# Fitting a minibinder to an ATP-binding cassette domain

A protein surface that mixes grease with charge asks two things of a binder: cover the hydrophobic side chains, and leave the polar ones with partners or water. The site here, on an ATP-binding cassette domain-containing protein from Bacteroidota, is such a surface, with arginines and acidic residues around a largely helical hydrophobic patch. All structures and binding outcomes here are computed, and none comes from an experiment.

Target sequence: MLILQGVTYAHPNRDILFSDINFILNKQDKVAIKGNNGSGKTTLIKMLLGQLRPTSGTLTRADVKAIYIDQDYSLISNQLNVYEQAQQFNSGALQEHEIKTRLNRFLFTKEHWDKPCENLSGGEKMRLTLCSLTIGHQAPDIIILDEPTNNLDIQNIDILTAAVNEYEGTLLVVSHDEVFLKQIHVEDMISVE

Starting binder, 63 residues: MSLEERALKLAEKIAGPDAYEAIKEKIEELIEEIEKGGEISENEEQFIIAFIAAQIAEEKKKQ

Each variant carries substitutions in the binder and is compared with the parent, the best design up to that point.

## A to G at position 54

Q: A54, in the binder's third helix, packs against the target's L107 and I159. What does removing its methyl group do?

A: Predicted binding is much stronger, and this variant becomes the parent. G54 only grazes the target's I159, A162 and A163, while the binder's A53 gains contact with target A162, and its E58 with target I159. Some contacts elsewhere disappear, but the missing methyl probably lets the helix settle more comfortably.

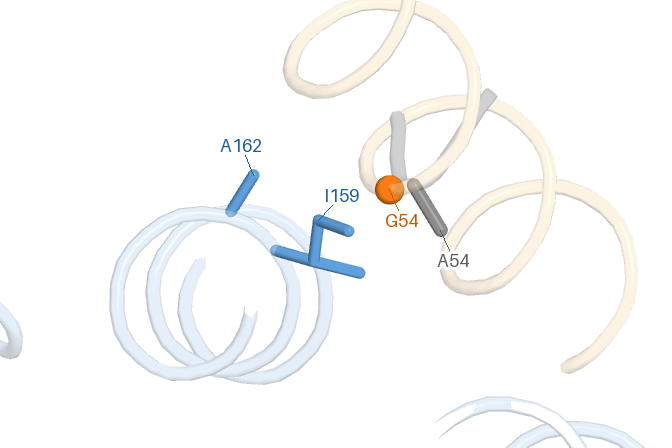
A to G at position 54 near target I159 and A162, with the old binder laid onto the new pose, the old side chain gray, the new residue orange and the target blue. The close-ups each come from a single predicted structure, whose polar contacts are dashed; the text goes by what most predictions agree on, which may be fewer bonds.

## I to Y at position 34

Q: I34, in the second helix, packs on the target's R105 and makes a backbone hydrogen bond to it. How does tyrosine fare?

A: Predicted binding is far weaker, and no reliable pose emerges. The larger ring may disturb the fold that presents this backbone to the arginine.

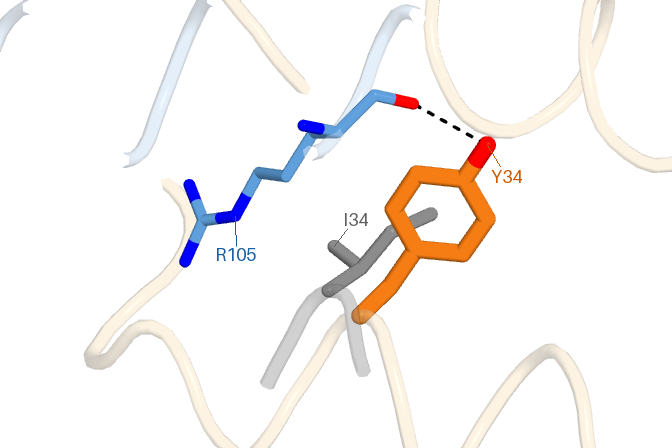
I to Y at position 34, beside target R105.

## F to M at position 51

Q: F51 rests on the target's F106, L107 and R127. What happens with methionine?

A: The variant is predicted to bind much more weakly. M51 keeps target F106 and R127 but loses L107, and the binder's G37 loses its backbone hydrogen bond to target R105. A flexible chain probably covers this patch less well than a broad ring.

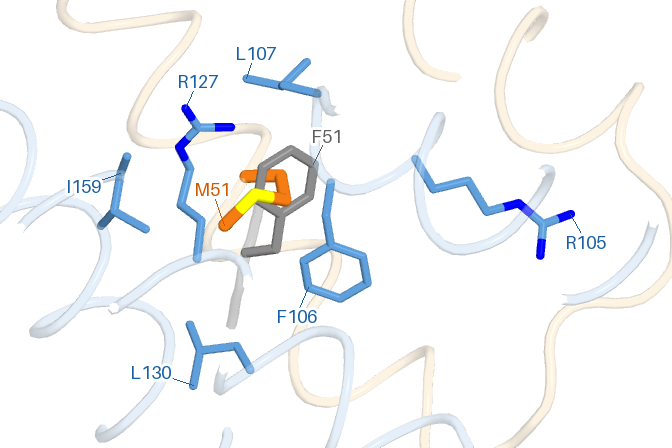
F to M at position 51, among target R105, F106, L107, R127, L130 and I159.

## Q to M at position 55

Q: Q55 only brushes the target's L107 and R127. What comes of a nonpolar methionine here?

A: Much weaker predicted binding, without a confident pose. This marginal position may prefer a polar group, though its sparse contacts do not explain so large a loss.

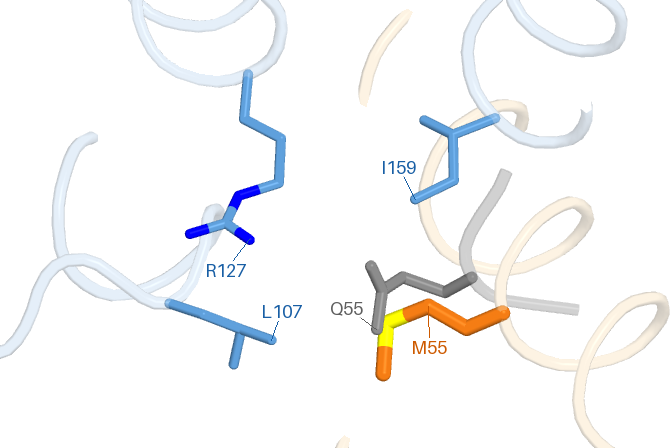
Q to M at position 55, near target L107, R127 and I159.

## K to R at position 61

Q: K61, near the binder's C-terminus, packs on the target's D158 and forms a salt bridge with it. Does arginine behave differently?

A: Predicted binding is stronger, and the substitution joins the parent. R61 keeps the salt bridge and packs on the target's I154 and Q155. Its broad guanidinium group likely offers more surface for the same charge.

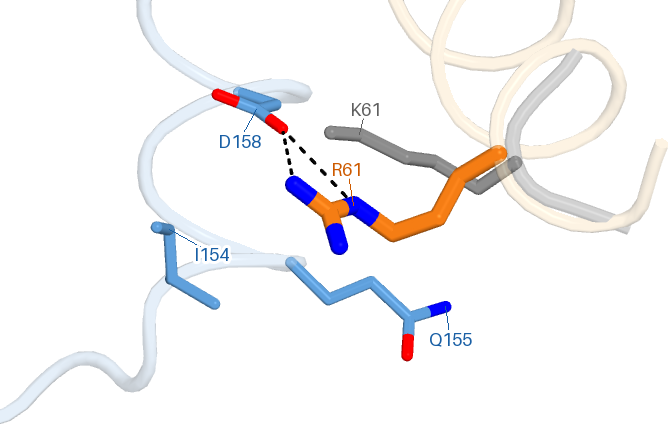
K to R at position 61, with target I154, Q155 and D158.

## Q to P at position 46

Q: Q46, early in the third helix, lightly touches the target's A139 and Y167. How does proline do?

A: Predicted binding weakens sharply, and the pose is uncertain. Proline lacks a backbone NH and may distort the helix that carries most of the interface.

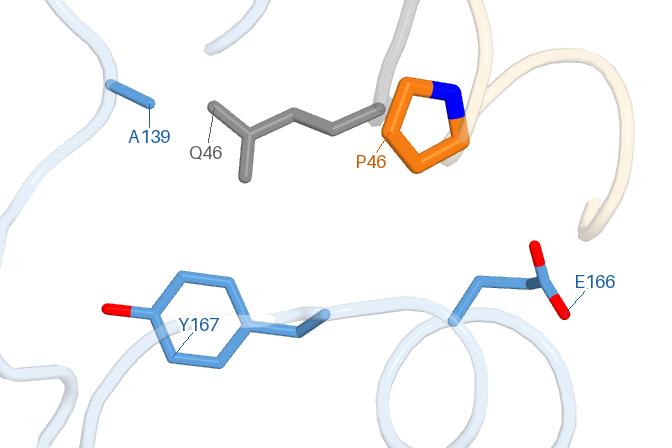
Q to P at position 46, near target A139, E166 and Y167.

## L to Q at position 10 and Q to P at position 46

Q: L10, in the first helix, packs on the target's E166, while Q46 skims target A139 and Y167. What if they become glutamine and proline together?

A: This pair is also predicted to bind far more weakly. Both new residues pack on target E166, and Q10 hydrogen-bonds to it, but the binder's F47 trades target L133 and P140 for F106. Proline is the likelier cause, given its effect alone, and the glutamine cannot be judged separately.

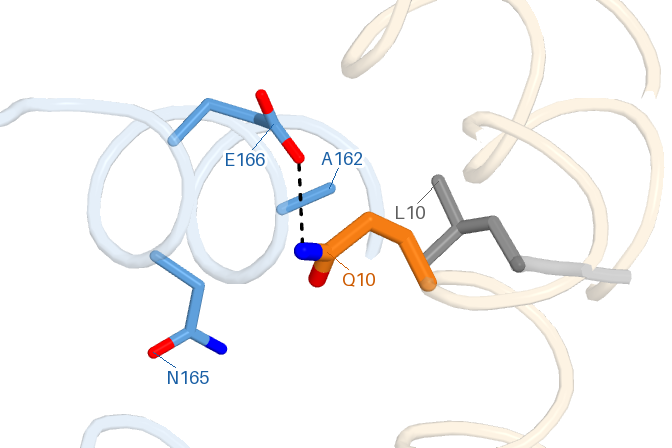
L to Q at position 10 near target A162, N165 and E166, with the old binder laid onto the new pose.

## Q to M at position 55, revisited

Q: Q55 still just reaches the target's L107 and R127. How does methionine fare now that the parent carries R61?

A: Once more, predicted binding is much weaker, with no dependable pose. The arginine apparently does not offset whatever methionine disturbs.

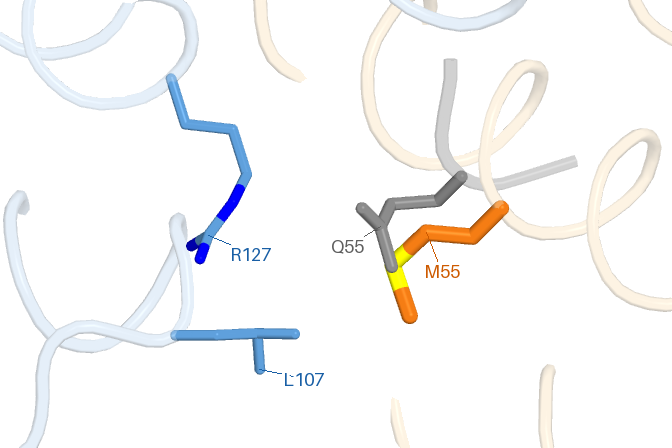
Q to M at position 55, beside target L107 and R127.

## A to M at position 50 and Q to N at position 55

Q: A50 packs on the target's L130 and A163, and Q55 sits at the fringe of target L107 and R127. What do methionine at 50 and asparagine at 55 do together?

A: They make predicted binding stronger, and both are carried forward. M50 keeps alanine's contacts and extends to the target's E166 and Y167, while N55 only grazes target L107. The binder's R6 also gains a salt bridge with target E168. Methionine plausibly fills spare room, but neither substitution is tried alone, so the credit stays with the pair.

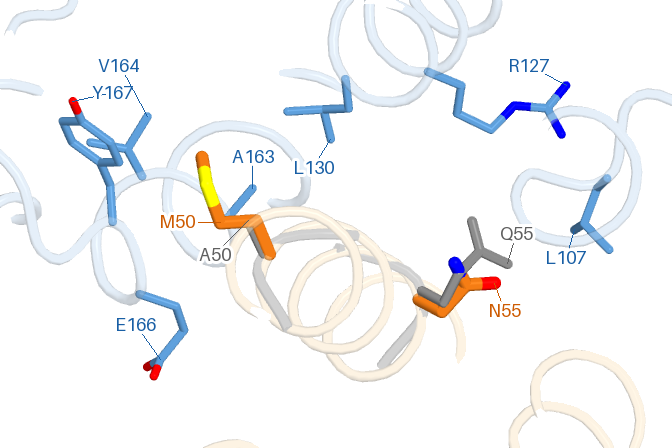
A to M at position 50 and Q to N at position 55, with target L107, R127, L130, A163, V164, E166 and Y167.

## N to D at position 43

Q: N43, near the start of the third helix, makes slight contact with the target's A139. What does a similarly shaped aspartate do?

A: Predicted binding becomes far weaker. D43 touches target A139 just as lightly, and the binder's R6 loses its salt bridge with target E168. The added charge may be unwelcome, but the local contacts offer no explanation.

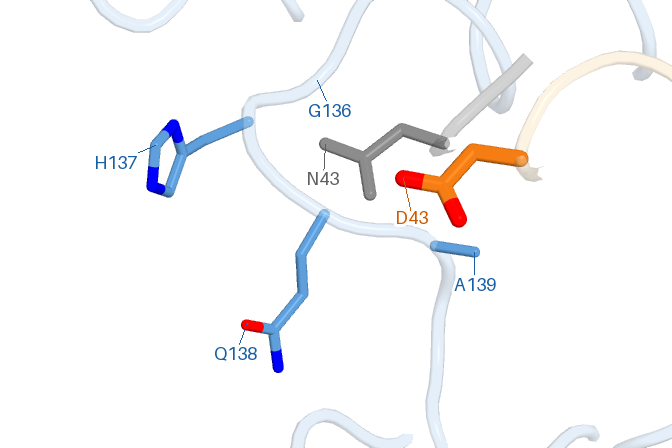
N to D at position 43, beside target G136, H137, Q138 and A139.

## R to P at position 61

Q: R61 packs on the target's Q155 and pairs with its D158. What follows from proline this close to the chain's end?

A: The prediction is weaker binding. P61 holds no lasting contact with the target, so the cost probably reflects losing the salt bridge that both lysine and arginine make.

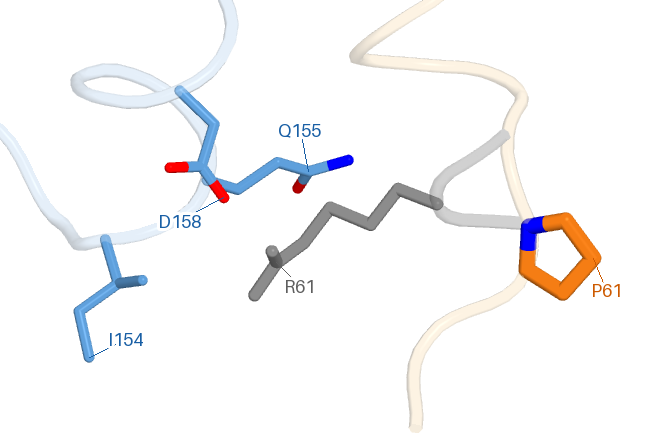
R to P at position 61, near target I154, Q155 and D158.

## I to E at position 49 and A to G at position 57

Q: I49 packs on the target's E166, and A57 lightly touches target D158, I159 and A162. How do glutamate at 49 and glycine at 57 work together?

A: Binding is predicted to be much weaker, and no trustworthy pose is found. Glutamate could repel target E166, and another glycine could loosen the helix. Either or both may be responsible.

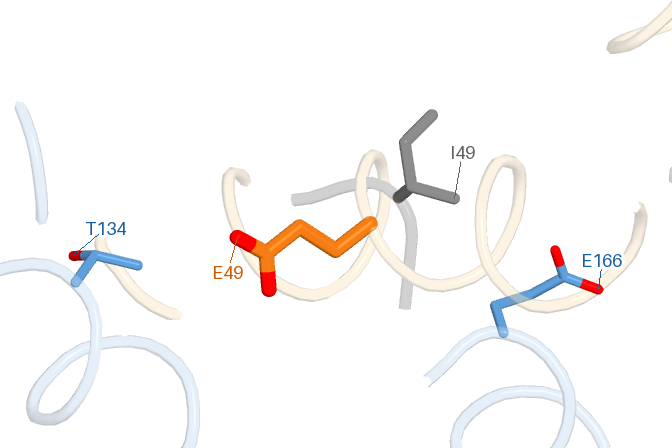
I to E at position 49 near target T134 and E166, with the variant laid onto the parent's pose.

## A to V at position 53

Q: A53 lies against the target's A162. What is the effect of valine's two extra carbons?

A: Far weaker predicted binding, although V53 keeps target A162 and adds E166. A branched side chain may crowd this close approach, and valine also suits helices less well than alanine.

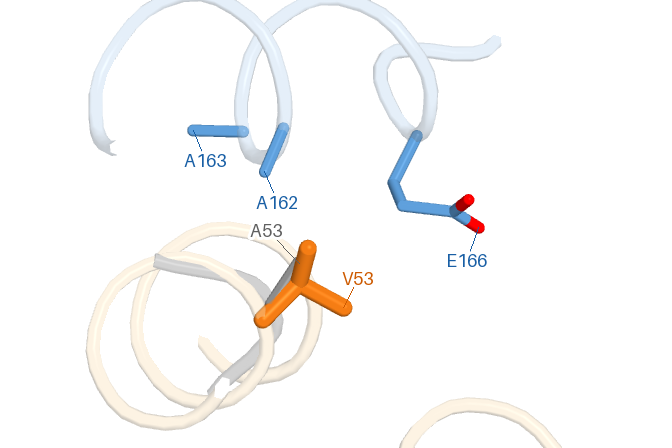
A to V at position 53, facing target A162, A163 and E166.

## M to K at position 50

Q: M50 contacts the target's L130, A163, E166 and Y167. How does lysine, similarly long but charged, compare?

A: Predicted binding is much weaker, and the model cannot place the binder confidently. Even with target E166 nearby, burying a charge where alanine and methionine both fit is probably costly.

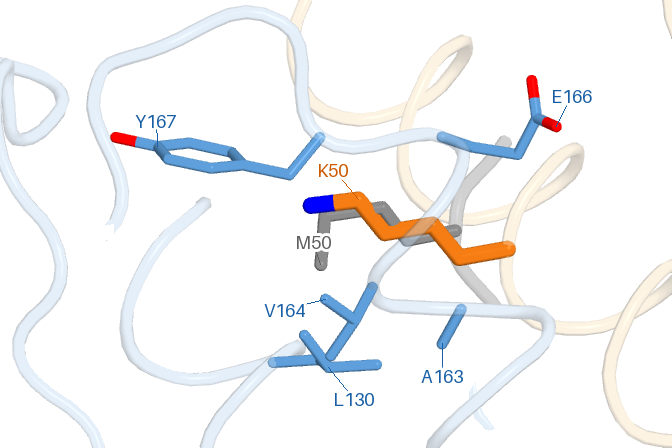
M to K at position 50 among target L130, A163, V164, E166 and Y167, with the variant laid onto the parent's pose.

## N to F at position 43

Q: N43 has only its light contact with the target's A139. What does a phenylalanine ring change?

A: The variant is predicted to bind far more weakly. F43 packs on the target's T134, A139 and P140, but the pose shifts, and the binder's R6, Q46 and F47 lose target E168, Y167 and P140, respectively. The ring seems to gain its contacts at its neighbors' expense.

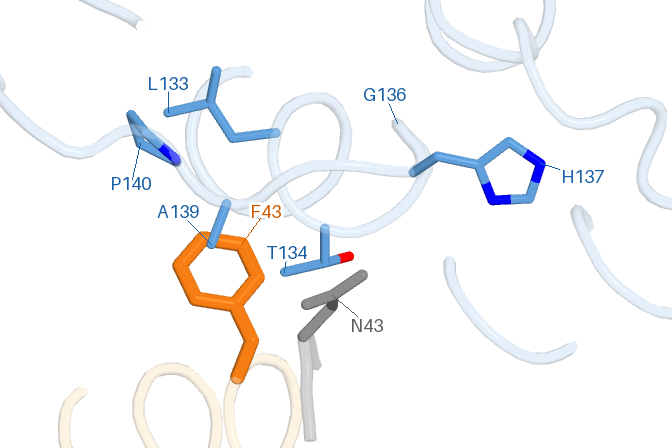
N to F at position 43, with target L133, T134, G136, H137, A139 and P140.

## The resulting design

The best design combines four substitutions: A to M at position 50, A to G at 54, Q to N at 55 and K to R at 61. Its modelled interface is confident, and its predicted binding is much stronger than the starting binder's.

Final sequence: MSLEERALKLAEKIAGPDAYEAIKEKIEELIEEIEKGGEISENEEQFIIMFIAGNIAEEKRKQ

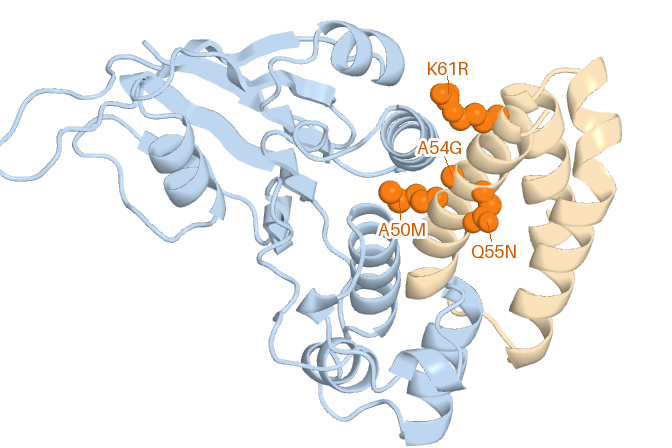
The final complex, with the target pale blue, the binder pale orange and the side chains that differ from the start as orange spheres.

## What this target wants

The predictions favor a binder whose third helix lays nonpolar side chains across the patch: F47 on target L133, T134 and P140, I49 on target E166, M50 between target L130 and Y167, and aromatic F51 on target F106, L107 and R127. Facing the target's I159 and A162, they favor very small residues, glycine at 54 and alanine at 53.

Polar contacts frame this core in the model. The binder's R61 pairs with target D158, its R6 with target E168, and its E44 with target R102 and R105. The backbone of binder residues 34 and 37 to 39 also holds that R105. Neutral amides suit positions 43 and 55.

The predictions argue against proline at 46 or 61, a positive charge at 50, methionine at 51 or 55, aspartate at 43, added bulk at 34, 43 or 53, and glutamate at 49 combined with glycine at 57.